# Side-chain swaps in a minibinder against a CesT family chaperone

## The starting design

The target is a CesT family type III secretion system chaperone from Pectobacterium actinidiae, and the binder is a 63-residue minibinder.

Target sequence: MPSLTPLQTSLNGWLQQQVNAAMPPDVATGVQFAFNEQQIMLKLPERQDTLFVFMPLTTVDFECDSDLLTLGMMLNIEPGLMCGAAIGLDAPNRTLVLTAHQAMLSFNERELVSWLTNTVHLGVRIRDEFALAIAGRKPFTGATSRALAKRMRFDPFYSL

Starting binder sequence: MRVIKIKYDDKTIVLLTTDSGNKVLLTKFEDFISFRALSNLEFTKEDKKEISQVLKELVKEDQ

Modelled complex:
């Protein structure tokens, strides 16, 4: 019978306070919840000490939104902005998603909350830039995308 | 365009070289596709269409 690690137990306990659901959370399979008014998913895959967070950015249409897809690809190579986070695609839902990871050997609520706060802040900034791009409905060029990435430059402490 | 596709373990890895010579790496694992540009950041209009088509095909493979 598999047993929960201390980290899994602590994370599930913390998540129980966040989701207020009838079913107990299982961080190994992923738990969706609202954090700072944003819907995110937190996951700790089995036999790992690395947490993953996923935050939806925008749905995409492959025929109409090639600009958003390629912007995501270009942002992913900007380490000063992304700081280890990355944009990917949730394929069944056709949704661009911000992903991030954080090593955590033992549960530390302050570190968890700080990491989630910084990740959600980045995700909101990217989502706002995508929303502006959609409203403008202009094709992006590589030069335009580099200028956007520079404007969104991410310092290590999330420029406040 | 040129497409090199490799299936390894539970991943599908795609290296796309567009007609203009831009390179993109796509990796599908389960329901998630990661991607990044590998070379020139100046995607032409045609590059964007090529990339979108390859991504669309990659999404369809296991549905």

All structures here are computed, and each reported effect rests on a model's assessment of the interface rather than on a measurement.

The binder lays its fourth strand along a target strand, with backbone hydrogen bonds from binder Ile33 to target Leu89 and from binder Asp31 to target Ala91. Binder Phe32 covers target Gly88, Leu89, Val97 and Thr99, while binder Phe35 lies among target Gly72, Met73, Ile87, Gly88 and Leu96.

After this strand, a loop brings binder Phe43 against target Thr70 and Met74. The binder's helix then runs from target Thr70 and Met73 toward Leu69 and Phe62. Binder Lys48 and Lys56 form salt bridges with target Asp67 and Glu63, respectively.

Every swap is in the binder. Each mutant is made from and compared with the parent, the best design up to that point.

## The paired strand and its surroundings

The first mutant carries Lys28Arg, on the binder's third strand, where the lysine has no lasting contact with the target. It comes out ahead in the prediction and becomes the parent. The arginine only grazes target Ala91, and binder Glu42 gains a contact with target Thr141. These small differences do not clearly explain the gain.

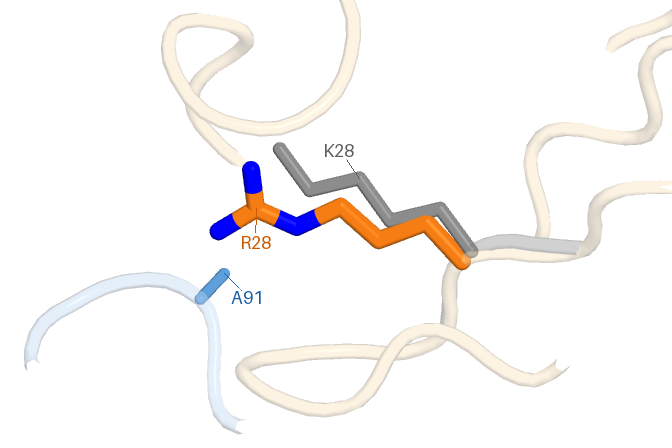
Lys28Arg near target Ala91, with the old side chain in gray, the new one in orange and target residues in blue. The close-ups each come from a single predicted structure, whose polar contacts are dashed; the description keeps to bonds found in a majority of the models.

Ile33Val is next combined with Leu55Arg. Binder Ile33 rests against target Leu89 and Ala91, and Leu55, on the binder's helix, meets target Phe62, Leu69 and Leu89. The pair is predicted to destabilize the complex severely, and no reliable binding arrangement emerges. Valine removes a carbon from one nonpolar contact and arginine brings a charge into another, so either could be responsible.

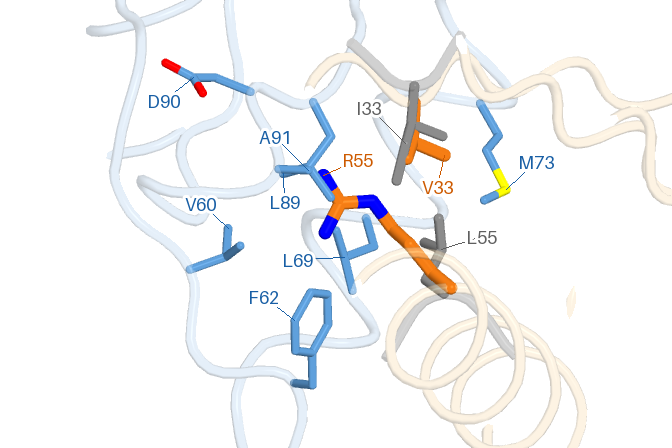
Ile33Val and Leu55Arg laid onto the parent's pose, with target residues including Phe62, Leu69, Leu89 and Ala91.

Another mutant pairs Leu55Arg with Ala37Lys. Binder Ala37, on the fourth strand, touches target Met73 and forms a backbone hydrogen bond with it, while Leu55 has the same nonpolar neighbors as before. Predicted binding is far weaker, and the model again cannot place the binder with confidence. The shared arginine is a reasonable suspect, since burying a charge is costly, but the lysine may also contribute.

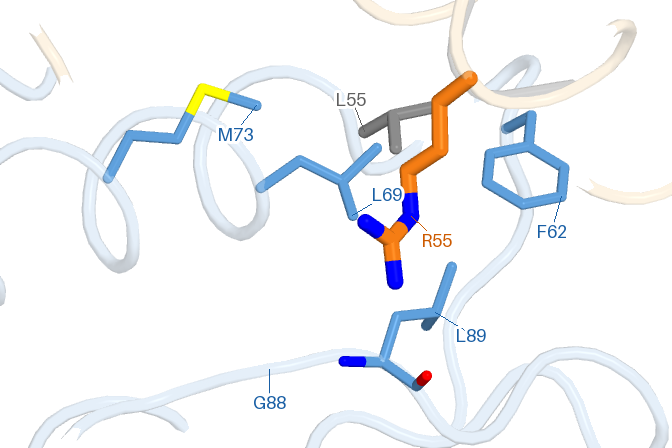
Leu55Arg from the Ala37Lys/Leu55Arg mutant, laid onto the parent's pose among target Phe62, Leu69, Met73, Gly88 and Leu89.

Phe32Asn replaces the binder ring that covers target Gly88, Leu89 and Thr99. Predicted affinity is much lower. The asparagine keeps no consistent contact, the binder shifts, and the salt bridge from binder Lys48 to target Asp67 disappears. A glycine leaves room on the face of a strand for a partner's side chain, and a short polar amide probably covers that space poorly.

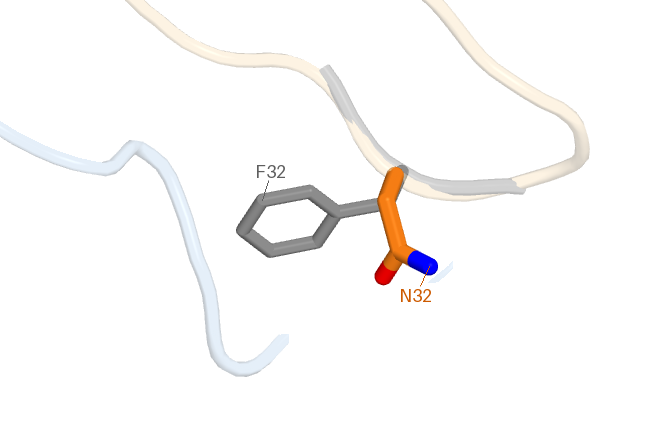
Phe32Asn with the parent laid onto the mutant's pose, where no target residue is close enough to be drawn.

Ala37Leu and Phe43Leu together alter the binder strand beside target Met73 and the loop that covers target Thr70 and Met74. This mutant falls far behind in the prediction. Binder Leu37 touches target Met74 but lacks the backbone hydrogen bond to Met73, binder Leu43 reaches only target Thr70, and binder Ile51 loses Thr70. The two leucines seem to fit the target helix less well, although their effects cannot be separated.

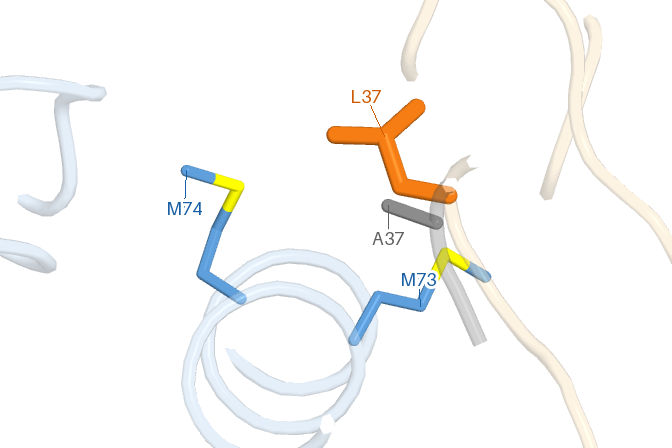
Ala37Leu from the Ala37Leu/Phe43Leu mutant, beside target Met73 and Met74.

## The region around target Leu89 and Ala91

Asp31Asn is introduced with Val59Ser. Binder Asp31 lies in a loop against target Pro92 and bonds through its backbone to target Ala91, while Val59, late in the binder's helix, touches target Phe62 and Ala91. The mutant is expected to be a stronger binder, and both swaps are carried forward. Asn31 keeps the aspartate's contacts, Ser59 retains only target Phe62, and binder Lys48 gains target Ser66. Removing a charge near target Asp90 may help, but neither swap is tested alone.

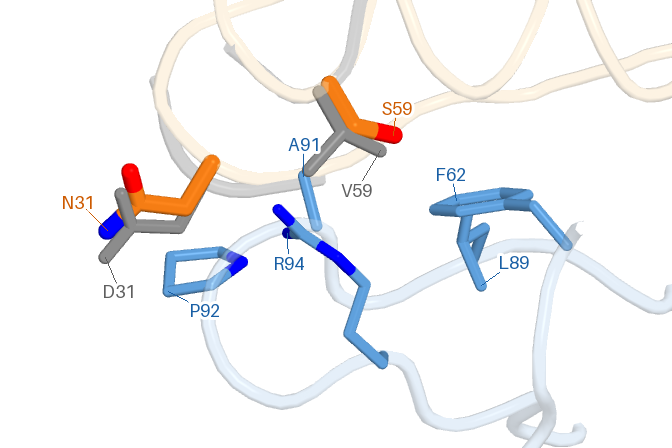
Asp31Asn and Val59Ser, with target Phe62, Leu89, Ala91, Pro92 and Arg94.

Phe32Leu and Ser59Ala follow, replacing the ring over target Gly88, Leu89 and Thr99 and the serine beside target Phe62. Together they are predicted to stabilize the complex, and this mutant becomes the parent. Binder Leu32 still covers target Gly88 and Thr99, and binder Ala59 touches target Ala91 as well as Phe62. The credit cannot be divided. Set against the asparagine result, however, this suggests that position 32 needs nonpolar bulk but not necessarily a ring.

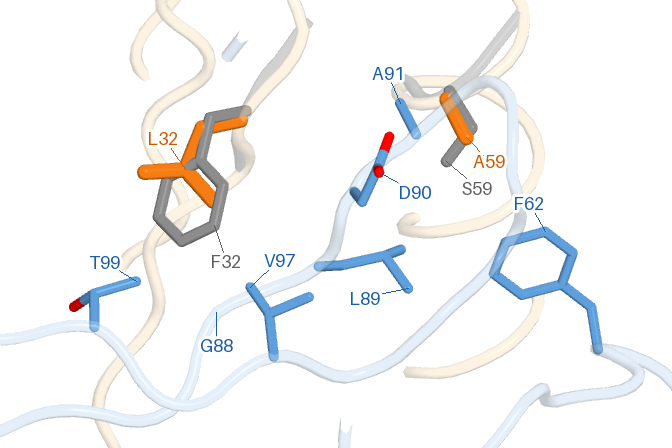
Phe32Leu and Ser59Ala, with target residues including Phe62, Gly88, Ala91 and Thr99.

Ile33Met removes the branch from the binder side chain that meets target Leu89 and Ala91 at the strand pairing. Predicted affinity is far lower, and the model finds no dependable placement. Methionine is similarly nonpolar, so shape probably matters here. Isoleucine branches close to the backbone and favors a strand conformation, whereas methionine is longer and more flexible.

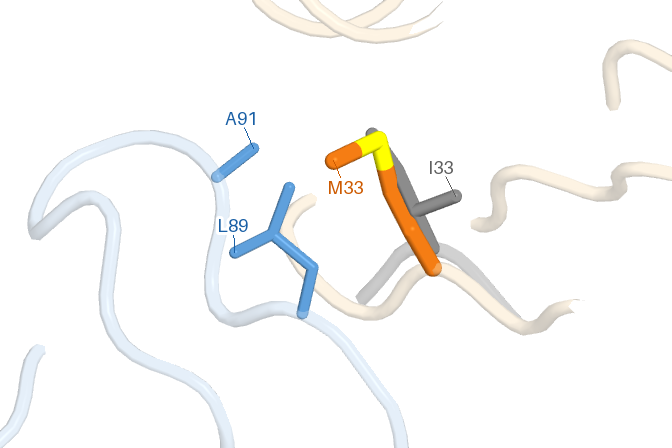
Ile33Met laid onto the parent's pose, beside target Leu89 and Ala91.

Ile33Phe puts a ring at the same site against target Leu89 and Ala91. It too is expected to be a much weaker binder, with no trustworthy model of the complex. The ring may be too large for a space so close to the paired backbones.

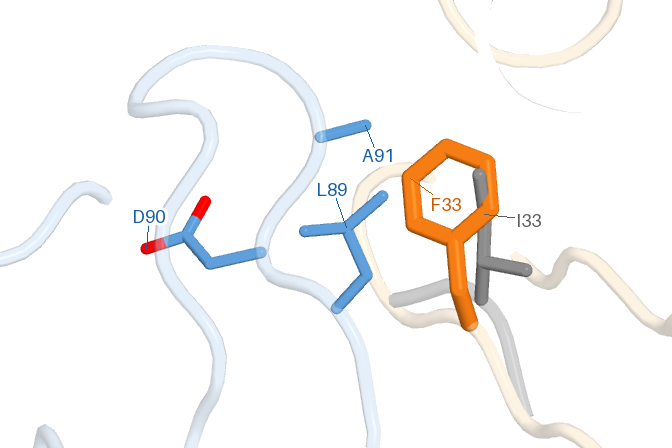
Ile33Phe laid onto the parent's pose, beside target Leu89, Asp90 and Ala91.

## The binder's helix and the preceding loop

Phe43Tyr is combined with Lys49Arg. Binder Phe43 lies on target Thr70 and Met74, and Lys49, in the binder's helix, just brushes target Ser66. The mutant comes out behind in the prediction. Both new residues keep their predecessors' contacts, although binder Leu55 loses target Met73. The added hydroxyl may be poorly accommodated, but the contacts give no clear cause.

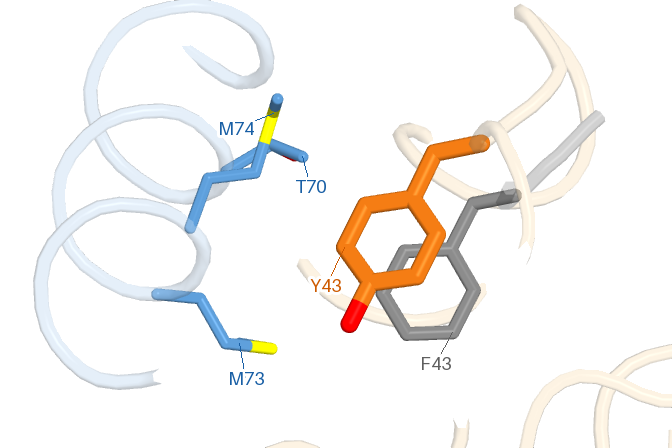
Phe43Tyr from the Phe43Tyr/Lys49Arg mutant, with target Thr70, Met73 and Met74.

Lys48Tyr and Leu55Trp place two aromatic residues on the binder's helix. In the parent, Lys48 lies along target Ser66 and Thr70, and Leu55 sits among target Phe62, Leu69 and Met73. Predicted binding is far weaker, and the binder's position is left uncertain. Added bulk at either site could keep the helix from seating.

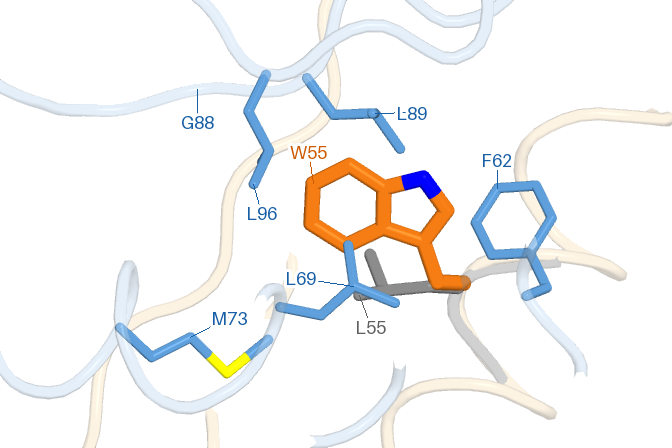
Leu55Trp from the Lys48Tyr/Leu55Trp mutant, laid onto the parent's pose with target residues including Phe62, Leu69, Met73 and Leu89.

Leu55Phe alone offers a single ring to the pocket of target Phe62, Leu69 and Met73. Predicted affinity is about the same, and the parent is retained. Binder Phe55 keeps those neighbors and adds target Leu89. Elsewhere, binder Phe43 trades target Met74 for Met73, and binder Lys48 loses target Ser66. The pocket appears to accept the ring, with small rearrangements perhaps offsetting the extra contact.

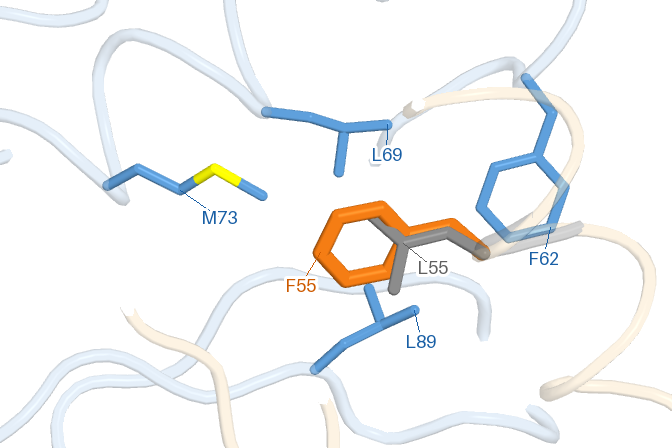
Leu55Phe among target Phe62, Leu69, Met73 and Leu89.

Leu55Trp is then tested by itself against the same target residues, Phe62, Leu69 and Met73. It is predicted to destabilize the complex greatly, and no credible arrangement is found. This swap is therefore enough to account for the outcome of the Lys48Tyr/Leu55Trp mutant. The pocket probably has room for leucine or phenylalanine but not for tryptophan's fused rings.

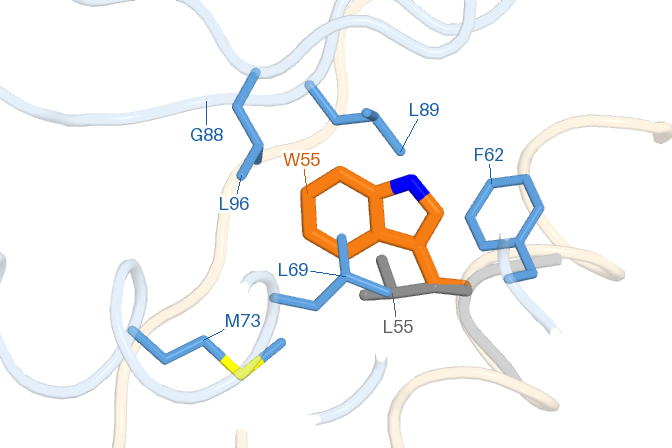
Leu55Trp alone, laid onto the parent's pose with target residues including Phe62, Leu69, Met73 and Leu89.

## Along the target helix from Ser66 to Ile77

Lys7Arg is paired with Ser52Ala. Lys7, on the binder's first strand, has no regular target partner, while Ser52, on its helix, touches target Ser66 and hydrogen-bonds to the backbone of target Phe62. Predicted binding is essentially unchanged, so the parent stays. Binder Arg7 also lacks a partner, and Ala52 keeps target Ser66 but cannot make the hydrogen bond. That bond may be worth little, or alanine's preference for helices may compensate.

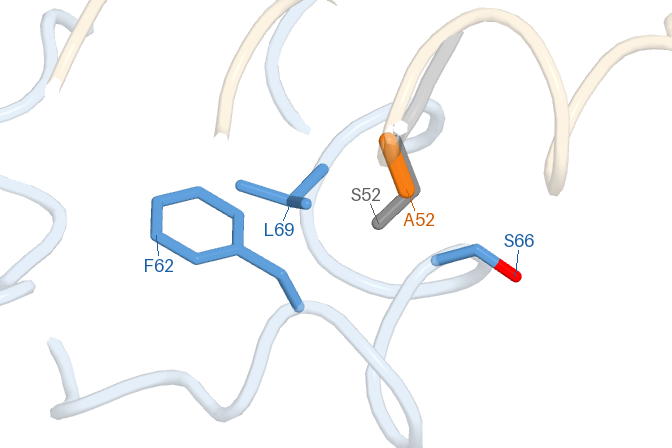
Ser52Ala from the Lys7Arg/Ser52Ala mutant, with target Phe62, Ser66 and Leu69.

Ala37Pro comes with Phe43Met. In the current parent, binder Ala37 has only marginal contact with target Met73, Met74 and Ile77, and binder Phe43 covers target Thr70 and Met74. The mutant is level with the parent in the prediction and is not kept. Pro37 sits more firmly against the alanine's neighbors and Met43 adds target Met73, but binder Phe35 loses target Gly72 and binder Leu55 loses target Met73. The gains and losses may cancel.

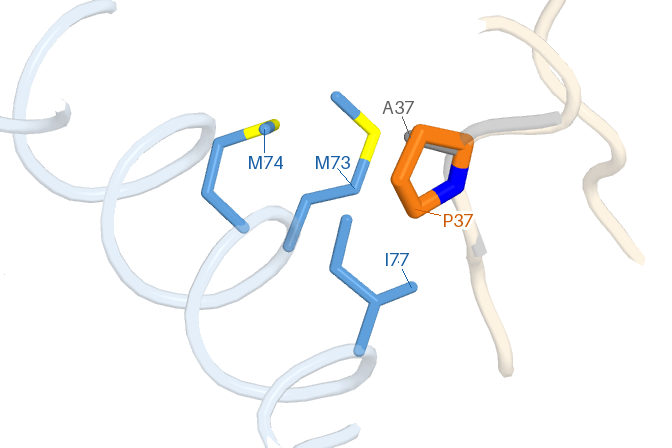
Ala37Pro from the Ala37Pro/Phe43Met mutant, with the parent laid onto the new pose beside target Met73, Met74 and Ile77.

Lys48Tyr alone replaces the binder lysine that runs along target Ser66 and Thr70. Predicted affinity is much lower. The tyrosine meets target Thr70, Met73 and Met74, and the binder shifts, with its Phe43 losing target Thr70 and Met74 and its Ile51 losing Thr70. The ring seems to compete for surface that its neighbors already cover. It also removes a positive charge near target Asp67.

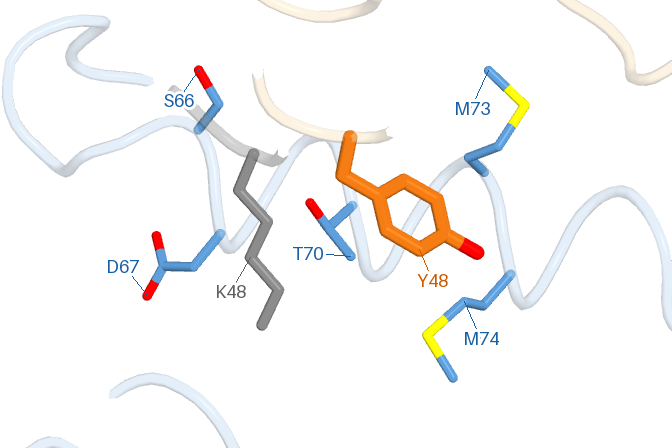
Lys48Tyr with target Ser66, Asp67, Thr70, Met73 and Met74.

Ile51Val shortens a side chain of the binder's helix that spans target Thr70 and Met73. The mutant is expected to be a weaker binder. Valine reaches only target Met73, although binder Phe35 gains target Leu89 and binder Lys48 forms a hydrogen bond to the backbone of target Phe140. Isoleucine's extra carbon probably fills useful space against target Thr70.

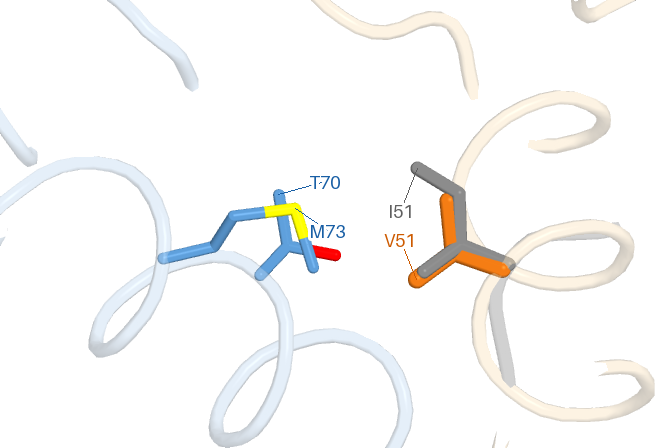
Ile51Val beside target Thr70 and Met73.

Lys49Arg and Ser52Ala are now combined, altering the binder lysine that grazes target Ser66 and the serine bonded to the backbone of target Phe62. Predicted affinity hardly moves, and the parent is unchanged. Binder Arg49 remains peripheral, and Ala52 again keeps only target Ser66. Because the arginine is tolerated here, the tyrosine is the likelier cause of the Phe43Tyr/Lys49Arg result.

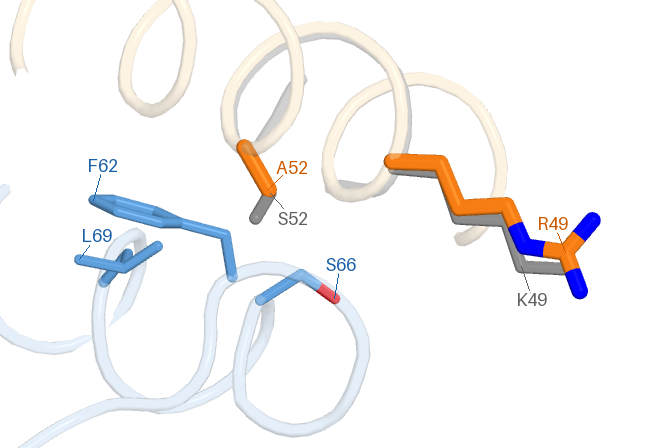
Lys49Arg and Ser52Ala, with target Phe62, Ser66 and Leu69.

Ala37Pro is also paired with Ser52Ala, changing the light contact with target Met73, Met74 and Ile77 and the serine that meets target Phe62 and Ser66. The pair is predicted to leave the complex about as stable as before and is not adopted. Binder Pro37 again fits more closely, Ala52 lacks the hydrogen bond, and binder Lys48 regains its salt bridge with target Asp67. However, binder Phe35 loses target Gly72 and Ile87, and binder Ile51 loses target Thr70. As in the other proline mutant, closer contact at position 37 may come at its neighbors' expense.

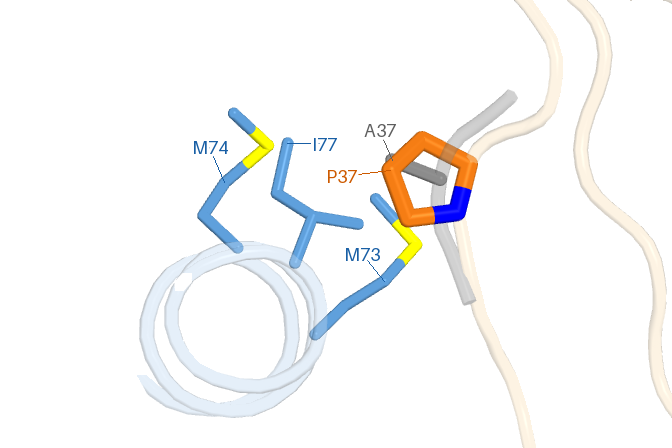
Ala37Pro from the Ala37Pro/Ser52Ala mutant, beside target Met73, Met74 and Ile77.

## The final design

The best design is the parent established by Phe32Leu and Ser59Ala. It differs from the start by Lys28Arg, Asp31Asn, Phe32Leu and Val59Ala. Its predicted binding is far stronger than that of the starting design, and its interface is modelled with confidence.

Final binder sequence: MRVIKIKYDDKTIVLLTTDSGNKVLLTRFENLISFRALSNLEFTKEDKKEISQVLKELAKEDQ

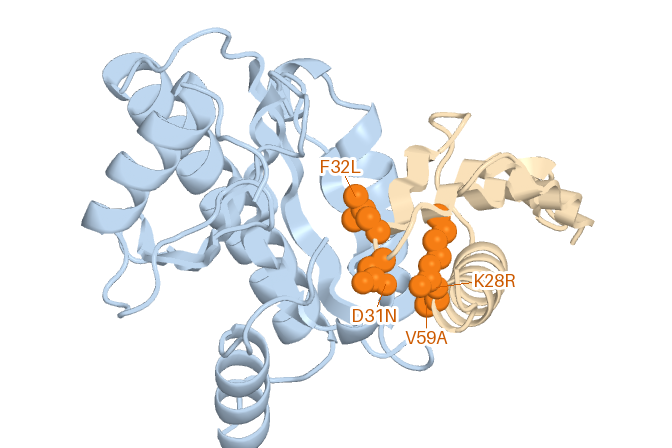
The final complex, with the target in pale blue, the binder in pale orange and the side chains that differ from the start as orange spheres.

## What the target wants from a binder

The predictions favor a strand paired with the target backbone at Leu89 and Ala91, carrying isoleucine at binder position 33 rather than methionine or phenylalanine. Position 32 needs a nonpolar side chain, such as leucine or phenylalanine, over target Gly88 and Thr99, and asparagine should be avoided there. Binder Phe35 makes broad contact between the target's strand and helix, but its importance is untested.

On the binder's helix, the predictions favor leucine or phenylalanine at position 55, facing target Phe62, Leu69 and Met73. Tryptophan should be avoided there, and probably arginine, which is tested only alongside other swaps. Around target Thr70, isoleucine is preferred to valine at binder position 51, and lysine to tyrosine at position 48. Binder position 43 appears suited by phenylalanine or methionine, while mutants carrying leucine or tyrosine there come out behind in the prediction.

Near target Ala91, the favored combination is binder Arg28, Asn31 and Ala59, although only the arginine's benefit is isolated. Binder positions 7, 49 and 52 accept the conservative swaps tried, and position 37 accepts proline, all without predicted gain. Overall, the predictions favor preserving the paired backbone and matching nonpolar side chains to the available space, since added bulk or contact does not by itself raise predicted affinity.